Designing a Minibinder for a Bacterial Archaemetzincin

The target is a bacterial zinc-dependent metalloprotease of the archaemetzincin family, or possibly one domain of it.

Target sequence: MKELSLVHFDLPDSRELLPWLGLRLERAFALRVRMLPDVCDAKACYVEARRQYDARKVLANLAEHATTDFVLGVTGSDLFMPVFTFVLGEAYLGGRAAVISTFRLDDQRYGLARNPELLATRLLKEAVHELGHCHGLVHCHDSKCVMYAAGGVEEVDLKSAELCFACRNRLPK

The starting binder is a helical miniprotein of 63 residues: MSEEEINKIVKESVEIVRESYMLDQLVRKTRFAVDLGKKNPEKAKKKEAEFKIYERVLKKLEQ

Predicted complex (target, then binder):
């Protein structure tokens, strides 16, 4: 059984969210999840002028320090990639590192009341999406599939947390 | 966003992507974004600067 390290940085109030997420990822990918202390020092990956972490640098850091088959970093801070003004998450395709952010998934940033259950649901969708990339899955054109490329929170809300039949069949045996 | 800002982002993005371990992945992601904008003109109009960046980066990477 393959193992996934679940780490976090700049994520306040992670005590309930991360165990909840880890349990669901174990089921989604038949993984054993290891919950690590906050050991990810991502300071060098932060770009002050953008107020964002460079996801490419975060992925490299996670991959360099990972001792498990996969590693997923979770942050409350915003992320970007080259070309893109922000991303909800990023992963190495067929690699072992992924990172996701709650920053643009949190209703409070849009002036709405706290909704921790919706935030958790959104984060799960993004986590499954990025770990799907780690398992070699590319983007799906079915907008209800978790592998659909959601450009923002509204599209995340419209898709499922589940792989469609086609994408599930593409997972490595 | 001004044309100067767009061109700066395009130049920086192309330089980083060409040297990136993730080159193929970033090219695919950019192409998907360009195609999505073509299929959804209202979305592309609302995010005009972003789709200009996507298109210009893709064009330079394919040279």

The site consists mostly of target loops, including Met81 to Thr85, Tyr92 and Leu93, His139 to His141, and Tyr148 and Ala149. A strand contributes Glu90 and Ala91, and helices supply Arg56, Leu59, Glu154 and Glu155. All structures and changes in binding described here come from computation, and none has been measured.

Substitutions are always in the binder. Each mutant is made from, and compared with, the best design so far, called the parent.

R28E replaces an arginine in binder helix 2 that only grazes target Leu93. Is the predicted effect on binding a gain, a loss or neutral?

Result: Neutral, so the parent stays. Glu28 rests against target His139 and hydrogen-bonds to it, but binder Gln25 loses its hydrogen bond to target Glu90. The two changes may offset each other.

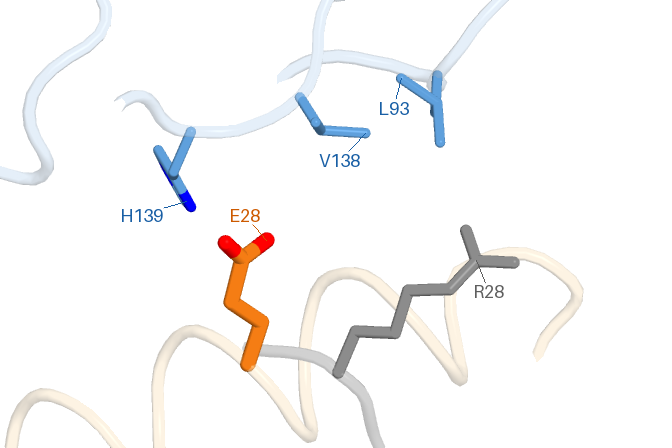
R28E is shown with the old side chain in gray, the new one in orange, and target Leu93, Val138 and His139 in blue. Only one of the repeated predictions is pictured each time, with dashes for its possible hydrogen bonds; some don't hold up in repeat predictions, and the text doesn't count them.

L23A/L36F changes two leucines in binder helix 2. Leu23 has no lasting contact with the target, and Leu36 brushes target Tyr148. Would the pair be expected to disrupt binding?

Result: No, it enhances predicted binding, and both substitutions are carried forward. Ala23 stays off the target, and Phe36 still only brushes Tyr148. Elsewhere, binder Gln25 gains contact with target Tyr92 while binder Ile53 leaves target Val83. These contacts do not clearly explain the gain, and neither substitution can be credited alone.

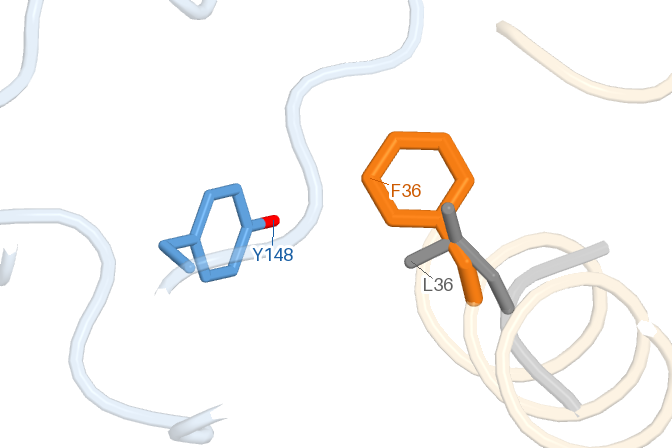
L36F is shown near target Tyr148.

Binder Phe32, in helix 2, lies against target His139, His141, Tyr148 and Ala149. What is the net predicted effect of F32R on binding?

Result: A large net loss. The mutant cannot be placed on the target with confidence. A flat, nonpolar ring probably suits this patch of histidine and tyrosine rings much better than a flexible, charged chain does.

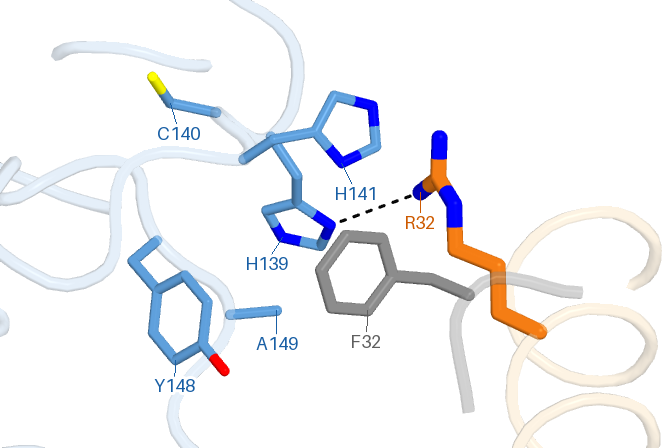
F32R is shown with target His139, Cys140, His141, Tyr148 and Ala149.

Binder Leu26, in helix 2, rests on target Met81. Is L26I positive, negative or null for predicted affinity?

Result: Positive, most likely, and this mutant becomes the parent. Ile26 keeps the contact with Met81 and adds target Pro82. Isoleucine is the same size as leucine but branches closer to the backbone, which seems to fit this nonpolar loop more closely.

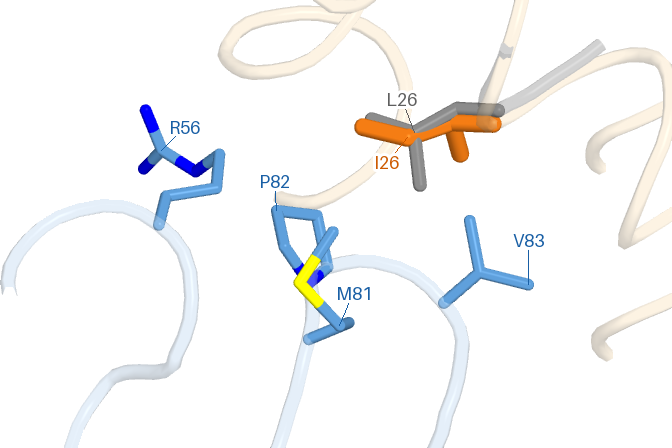
L26I is shown with target Arg56, Met81, Pro82 and Val83.

Y54W enlarges a ring in binder helix 4 that lies against target Val83 and Phe84. Should it be labelled a predicted gain, a loss or neutral?

Result: A loss. Trp54 touches the same two residues, so the contacts do not explain the decline. The bulkier ring may simply fit less comfortably while reaching nothing new.

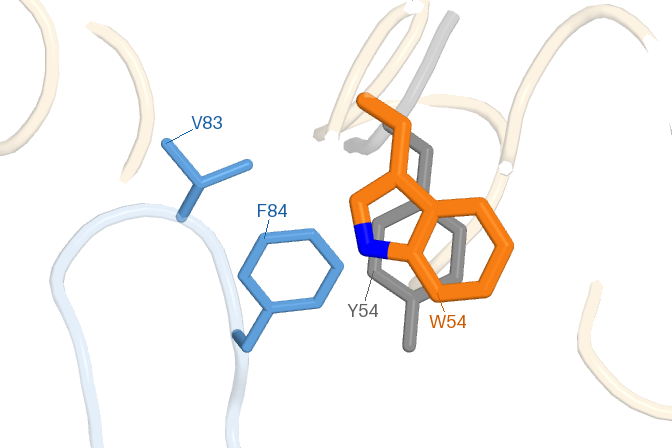
Y54W is shown beside target Val83 and Phe84.

R28E is now made in a parent carrying L23A/L26I/L36F, where binder Arg28 still just skims target Leu93. Would it disrupt binding in the model?

Result: No, it greatly enhances predicted binding and is kept. Glu28 again leans on target His139 and hydrogen-bonds to it, and binder Phe32 gains contact with target Cys140. A carboxylate is a natural partner for a histidine ring, and this time no other contact is given up. That may be why the same substitution pays off here, and it suggests that a neutral result can depend on the parent.

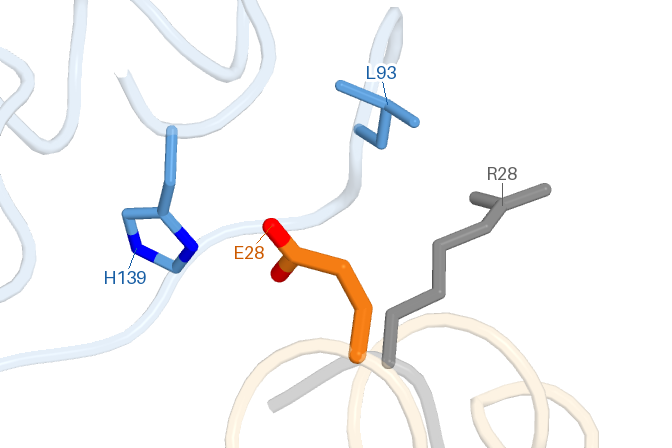
R28E is shown with target Leu93 and His139.

Binder Lys29, in helix 2, lies along target Phe84 and forms a salt bridge with target Glu90. What net change in binding is predicted for K29G?

Result: A large net loss. Gly29 is left with faint contact to target Phe84 and His139, and the salt bridge is gone. A new contact between binder Phe32 and target Tyr148 does not make up for it. Lysine probably serves twice, with its hydrocarbon stem covering the ring and its charge meeting the acid. Glycine may also weaken the helix.

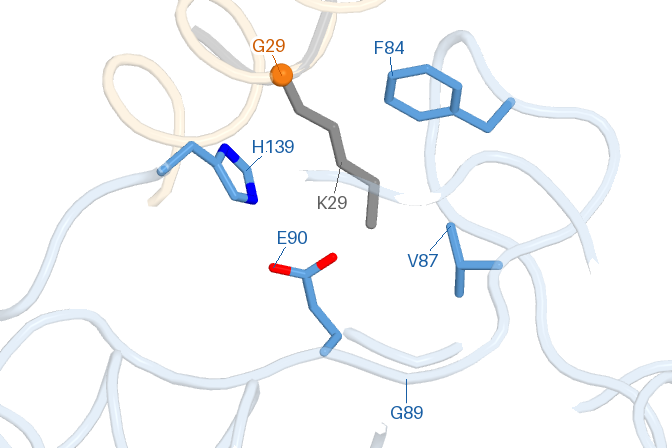
K29G is shown with target Phe84, Val87, Gly89, Glu90 and His139.

Binder Ile26 sits against target Met81 and Pro82. How does I26E rate for predicted affinity: positive, negative or null?

Result: Strongly negative, most likely. The model finds no reliable binding arrangement. A carboxylate pressed against these nonpolar side chains would give up its surrounding water without gaining a partner.

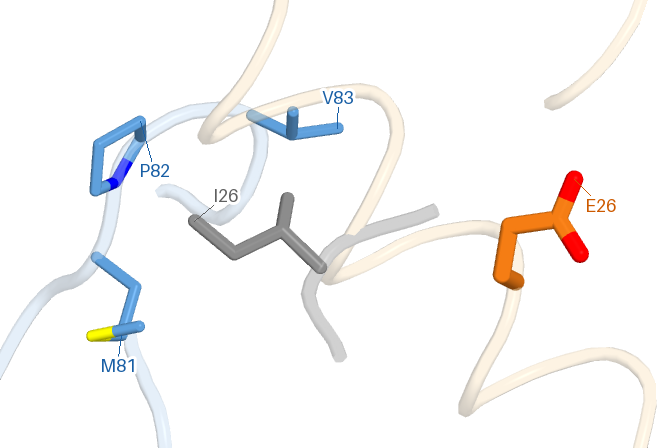
I26E is overlaid on the parent's pose, with target Met81, Pro82 and Val83.

A33G removes a methyl group from binder helix 2 that only lightly touches target Phe84. Is this a gain, a loss or neutral for modelled binding?

Result: A large loss, with no dependable placement on the target. So light a contact hardly explains this. Alanine favors helices and glycine loosens them, so the damage may be to the helix that presents binder Lys29 and Phe32.

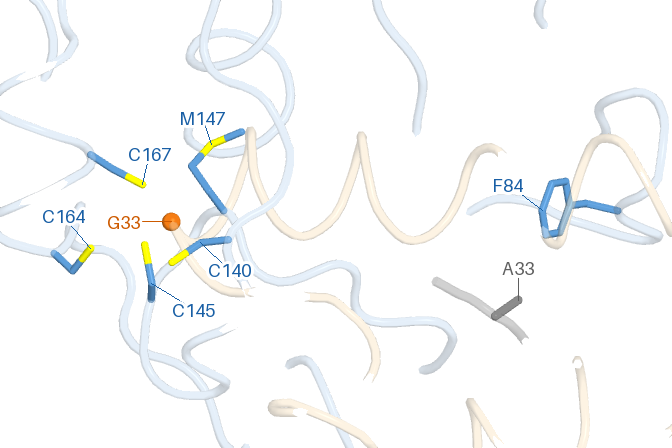
A33G is overlaid on the parent's pose, with target residues including Phe84, Cys140 and Met147.

I26L/F32Y restores the original leucine and adds a hydroxyl to a ring. Binder Ile26 touches target Met81 and Pro82, and binder Phe32 touches target His139, Cys140, His141 and Ala149. Is the pair expected to disrupt binding?

Result: Yes, predicted binding is badly disrupted. Leu26 loses Pro82, Tyr32 loses Cys140 and His141, and binder Glu28 comes away from His139 altogether. Binder Gln25 regains its hydrogen bond to target Glu90 and binder Glu50 meets target Thr85, but these do not compensate. Leucine has already fared worse than isoleucine here, so the tyrosine's share of the loss is uncertain.

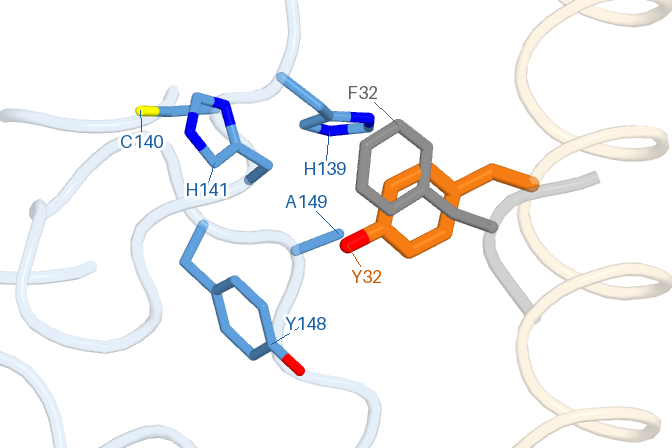
F32Y is shown with target His139, Cys140, His141, Tyr148 and Ala149.

Binder Ile16, in helix 1, rests on target Pro82, and binder Ser20, in the following loop, grazes target Arg56. What is the net effect of I16L/S20D on predicted binding?

Result: No net effect, and the parent stays. Leu16 keeps the contact with Pro82, while Asp20 settles against Arg56 and forms a salt bridge. Such a bridge may be worth little where water competes for both charges, or the two substitutions may cancel.

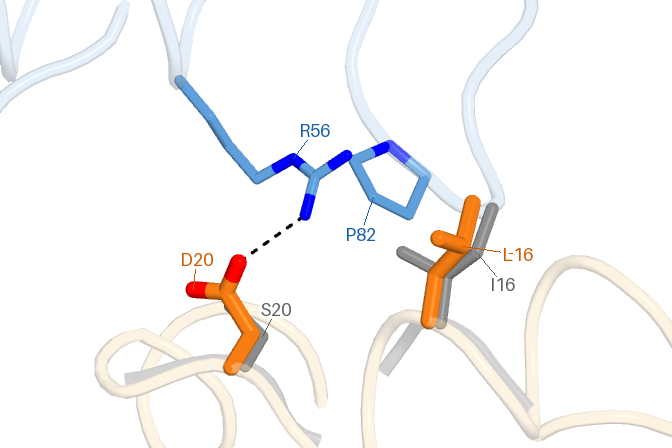
I16L/S20D is shown with target Arg56 and Pro82.

I26K/E28F alters binder Ile26, which contacts target Met81 and Pro82, and binder Glu28, which hydrogen-bonds to target His139. Is it positive, negative or null for computed affinity?

Result: Strongly negative, most likely, and the position of the binder becomes uncertain. Lysine brings a charge to a nonpolar patch, and phenylalanine cannot make the glutamate's hydrogen bond. Either could be responsible.

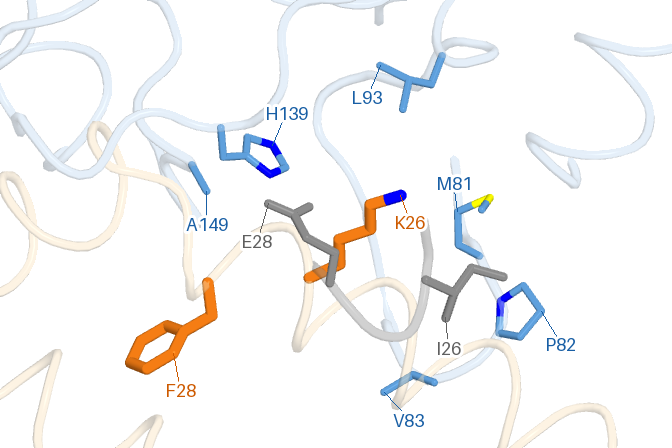
I26K/E28F is overlaid on the parent's pose, with target residues including Met81, Pro82 and His139.

In T30A/E62L, binder Thr30 in helix 2 is in slight contact with target Val83 and Phe84, and binder Glu62 in helix 4 makes no consistent target contact. Is the prediction a gain, a loss or neutral?

Result: A loss. Ala30 skims only Phe84, Leu62 stays clear of the target, and binder Ile53 regains contact with Val83. The smaller residue at 30 may leave a gap, or the loss of charge at 62 may affect the binder itself, but the contacts do not settle it.

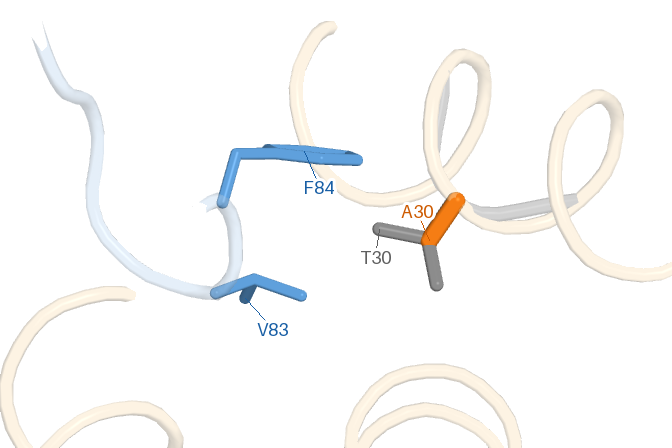
T30A is shown beside target Val83 and Phe84.

Binder Met22, in the loop before helix 2, reaches target Arg56, Leu59, Met81, Glu90 and Tyr92. Would M22P be predicted to disrupt binding?

Result: Yes, modelled binding is severely disrupted. Of those partners, Pro22 keeps only Tyr92. Binder Ser20 gains a hydrogen bond to Arg56 and binder Phe32 gains target Tyr148, but neither rescues the mutant. Methionine's long, flexible chain apparently fills a recess that the short proline ring cannot reach into.

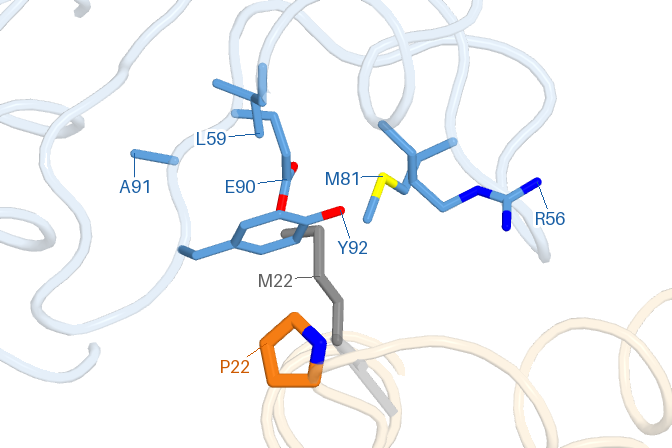
M22P is shown with target Arg56, Leu59, Met81, Glu90, Ala91 and Tyr92.

I26V/E50L shortens binder Ile26, which lies on target Met81 and Pro82, and replaces binder Glu50 in helix 4, which brushes target Thr85. What net effect on binding is expected?

Result: A large net loss. Val26 holds Met81 but loses Pro82, Leu50 still only brushes Thr85, and binder Ser13 no longer nestles against target Val83. Valine may have the right branching but too little reach, although E50L could share the blame.

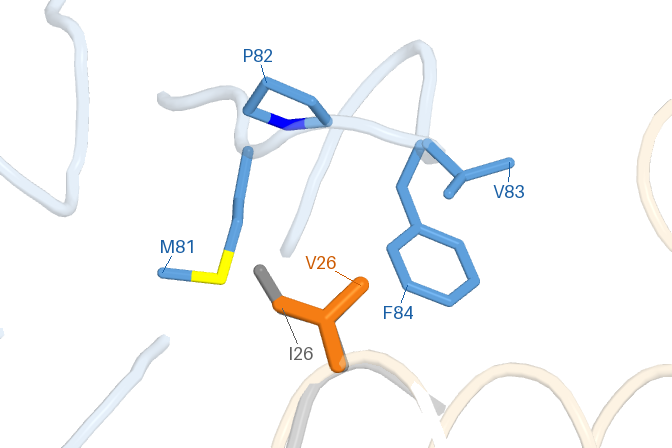
I26V is shown with target Met81, Pro82, Val83 and Phe84.

I16Y puts an aromatic ring where binder Ile16 meets target Pro82. Does it rate as positive, negative or null for predicted affinity?

Result: Negative, most likely. Tyr16 keeps Pro82, lies against target Arg56, and hydrogen-bonds to both Arg56 and target Asp54. However, binder Met22 loses contact with target Glu90. The larger ring may shift the neighboring binder loop, so added hydrogen bonds need not mean a better design.

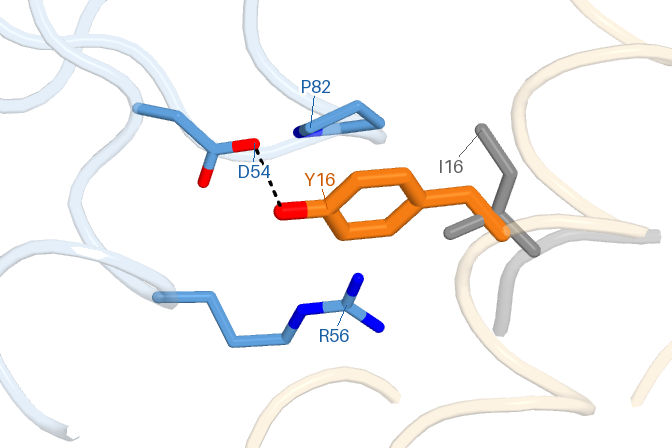
I16Y is shown with target Asp54, Arg56 and Pro82.

K29R replaces the binder lysine that covers target Phe84 and pairs with target Glu90. Is its predicted effect a gain, a loss or neutral?

Result: Neutral, and lysine is retained. Arg29 preserves both interactions, adds contact with target Val87 and hydrogen-bonds to the backbone of target Gly89. Together with the glycine mutant, this suggests that a long, positive side chain is what matters and that the extras add little.

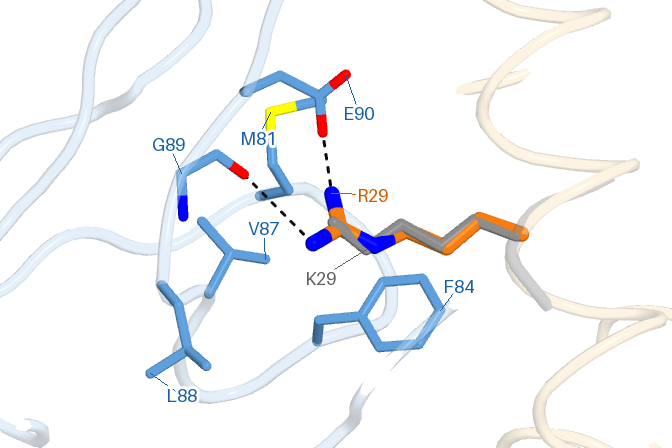
K29R is shown with target residues including Phe84, Val87, Gly89 and Glu90.

Binder loop residue Tyr21 lies against target Tyr92 in the starting design but has no persistent target contact in the current parent. Would Y21E disrupt predicted binding?

Result: No, it enhances predicted binding and is carried forward. Glu21 also stays off the target, while binder Phe32 gains contact with target Tyr148. Replacing an exposed ring with a charged side chain may favor the loop's bound shape, but no direct contact explains the gain.

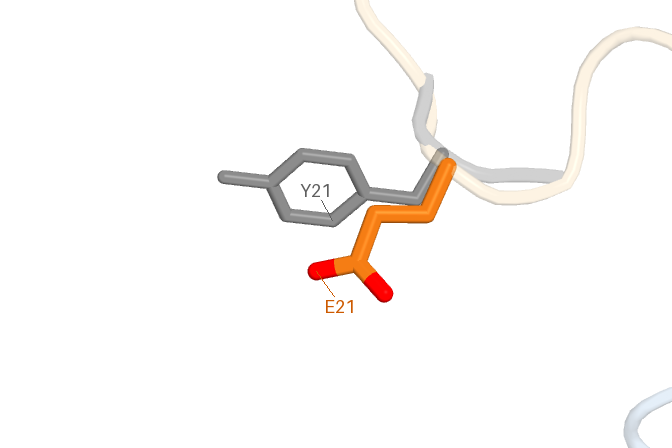
Y21E is shown, with no target residue close enough to be drawn.

Binder Ala33 makes only glancing contact with target Phe84. What is the net effect of A33P on computed binding?

Result: A large net loss, with no trustworthy model of the complex. Proline lacks the backbone hydrogen that a helix needs and tends to kink it. Since glycine also fares badly here, a regular helix 2 is the likely requirement.

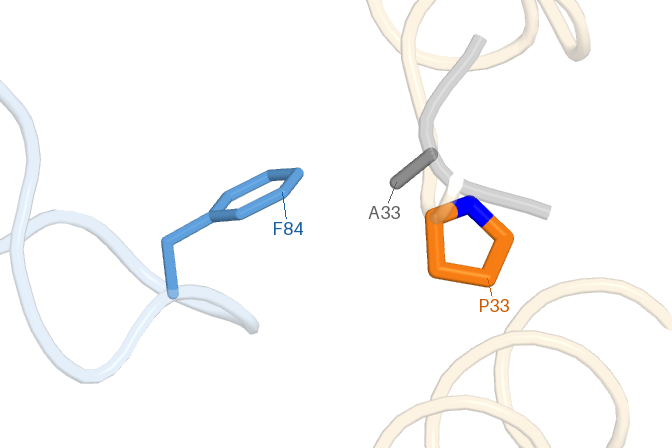
A33P is overlaid on the parent's pose, beside target Phe84.

The best design overall carries Y21E/L23A/L26I/R28E/L36F. It is predicted to bind far better than the starting design, and its interface is modelled with confidence.

Final sequence: MSEEEINKIVKESVEIVRESEMADQIVEKTRFAVDFGKKNPEKAKKKEAEFKIYERVLKKLEQ

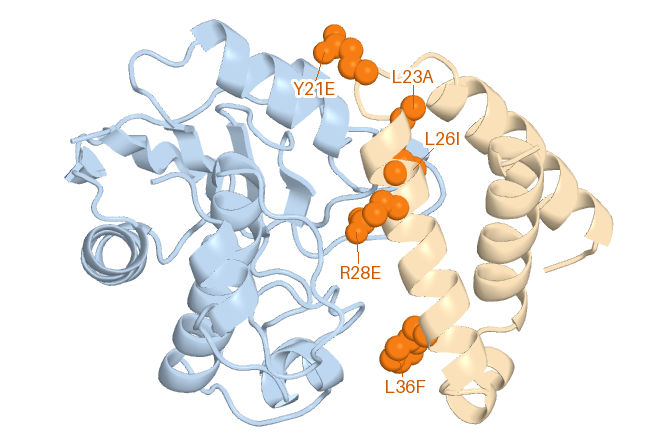
The final complex is shown with the target in pale blue, the binder in pale orange, and side chains that differ from the start as orange spheres.

The predictions favor a binder that covers the target's nonpolar loop from Met81 to Phe84 with closely fitting side chains. On the binder, that means isoleucine at 26 against Met81 and Pro82, an aliphatic residue at 16, tyrosine rather than tryptophan at 54, and a long methionine at 22 reaching among target Leu59, Met81 and Tyr92. Binder helix 2 does best with glutamate at 28 for target His139, lysine or arginine at 29 for target Phe84 and Glu90, and phenylalanine at 32 for target His139, His141, Tyr148 and Ala149.

Other contacts in the final model go untested on their own. Binder Ser13 hydrogen-bonds to the backbone of target Val83, and binder Gln25 to that of target Ala91 and Leu93. Binder Val57 rests on Val83, binder Phe36 rests on target Glu155, and binder Lys43 forms salt bridges with target Glu154 and Glu155.

The predictions argue against a charge at binder position 26 or 32, proline at 22, glycine at 29, and glycine or proline at 33. They also give little reward for extra polar contacts around target Arg56, favoring a snug nonpolar fit and an intact helix 2 instead.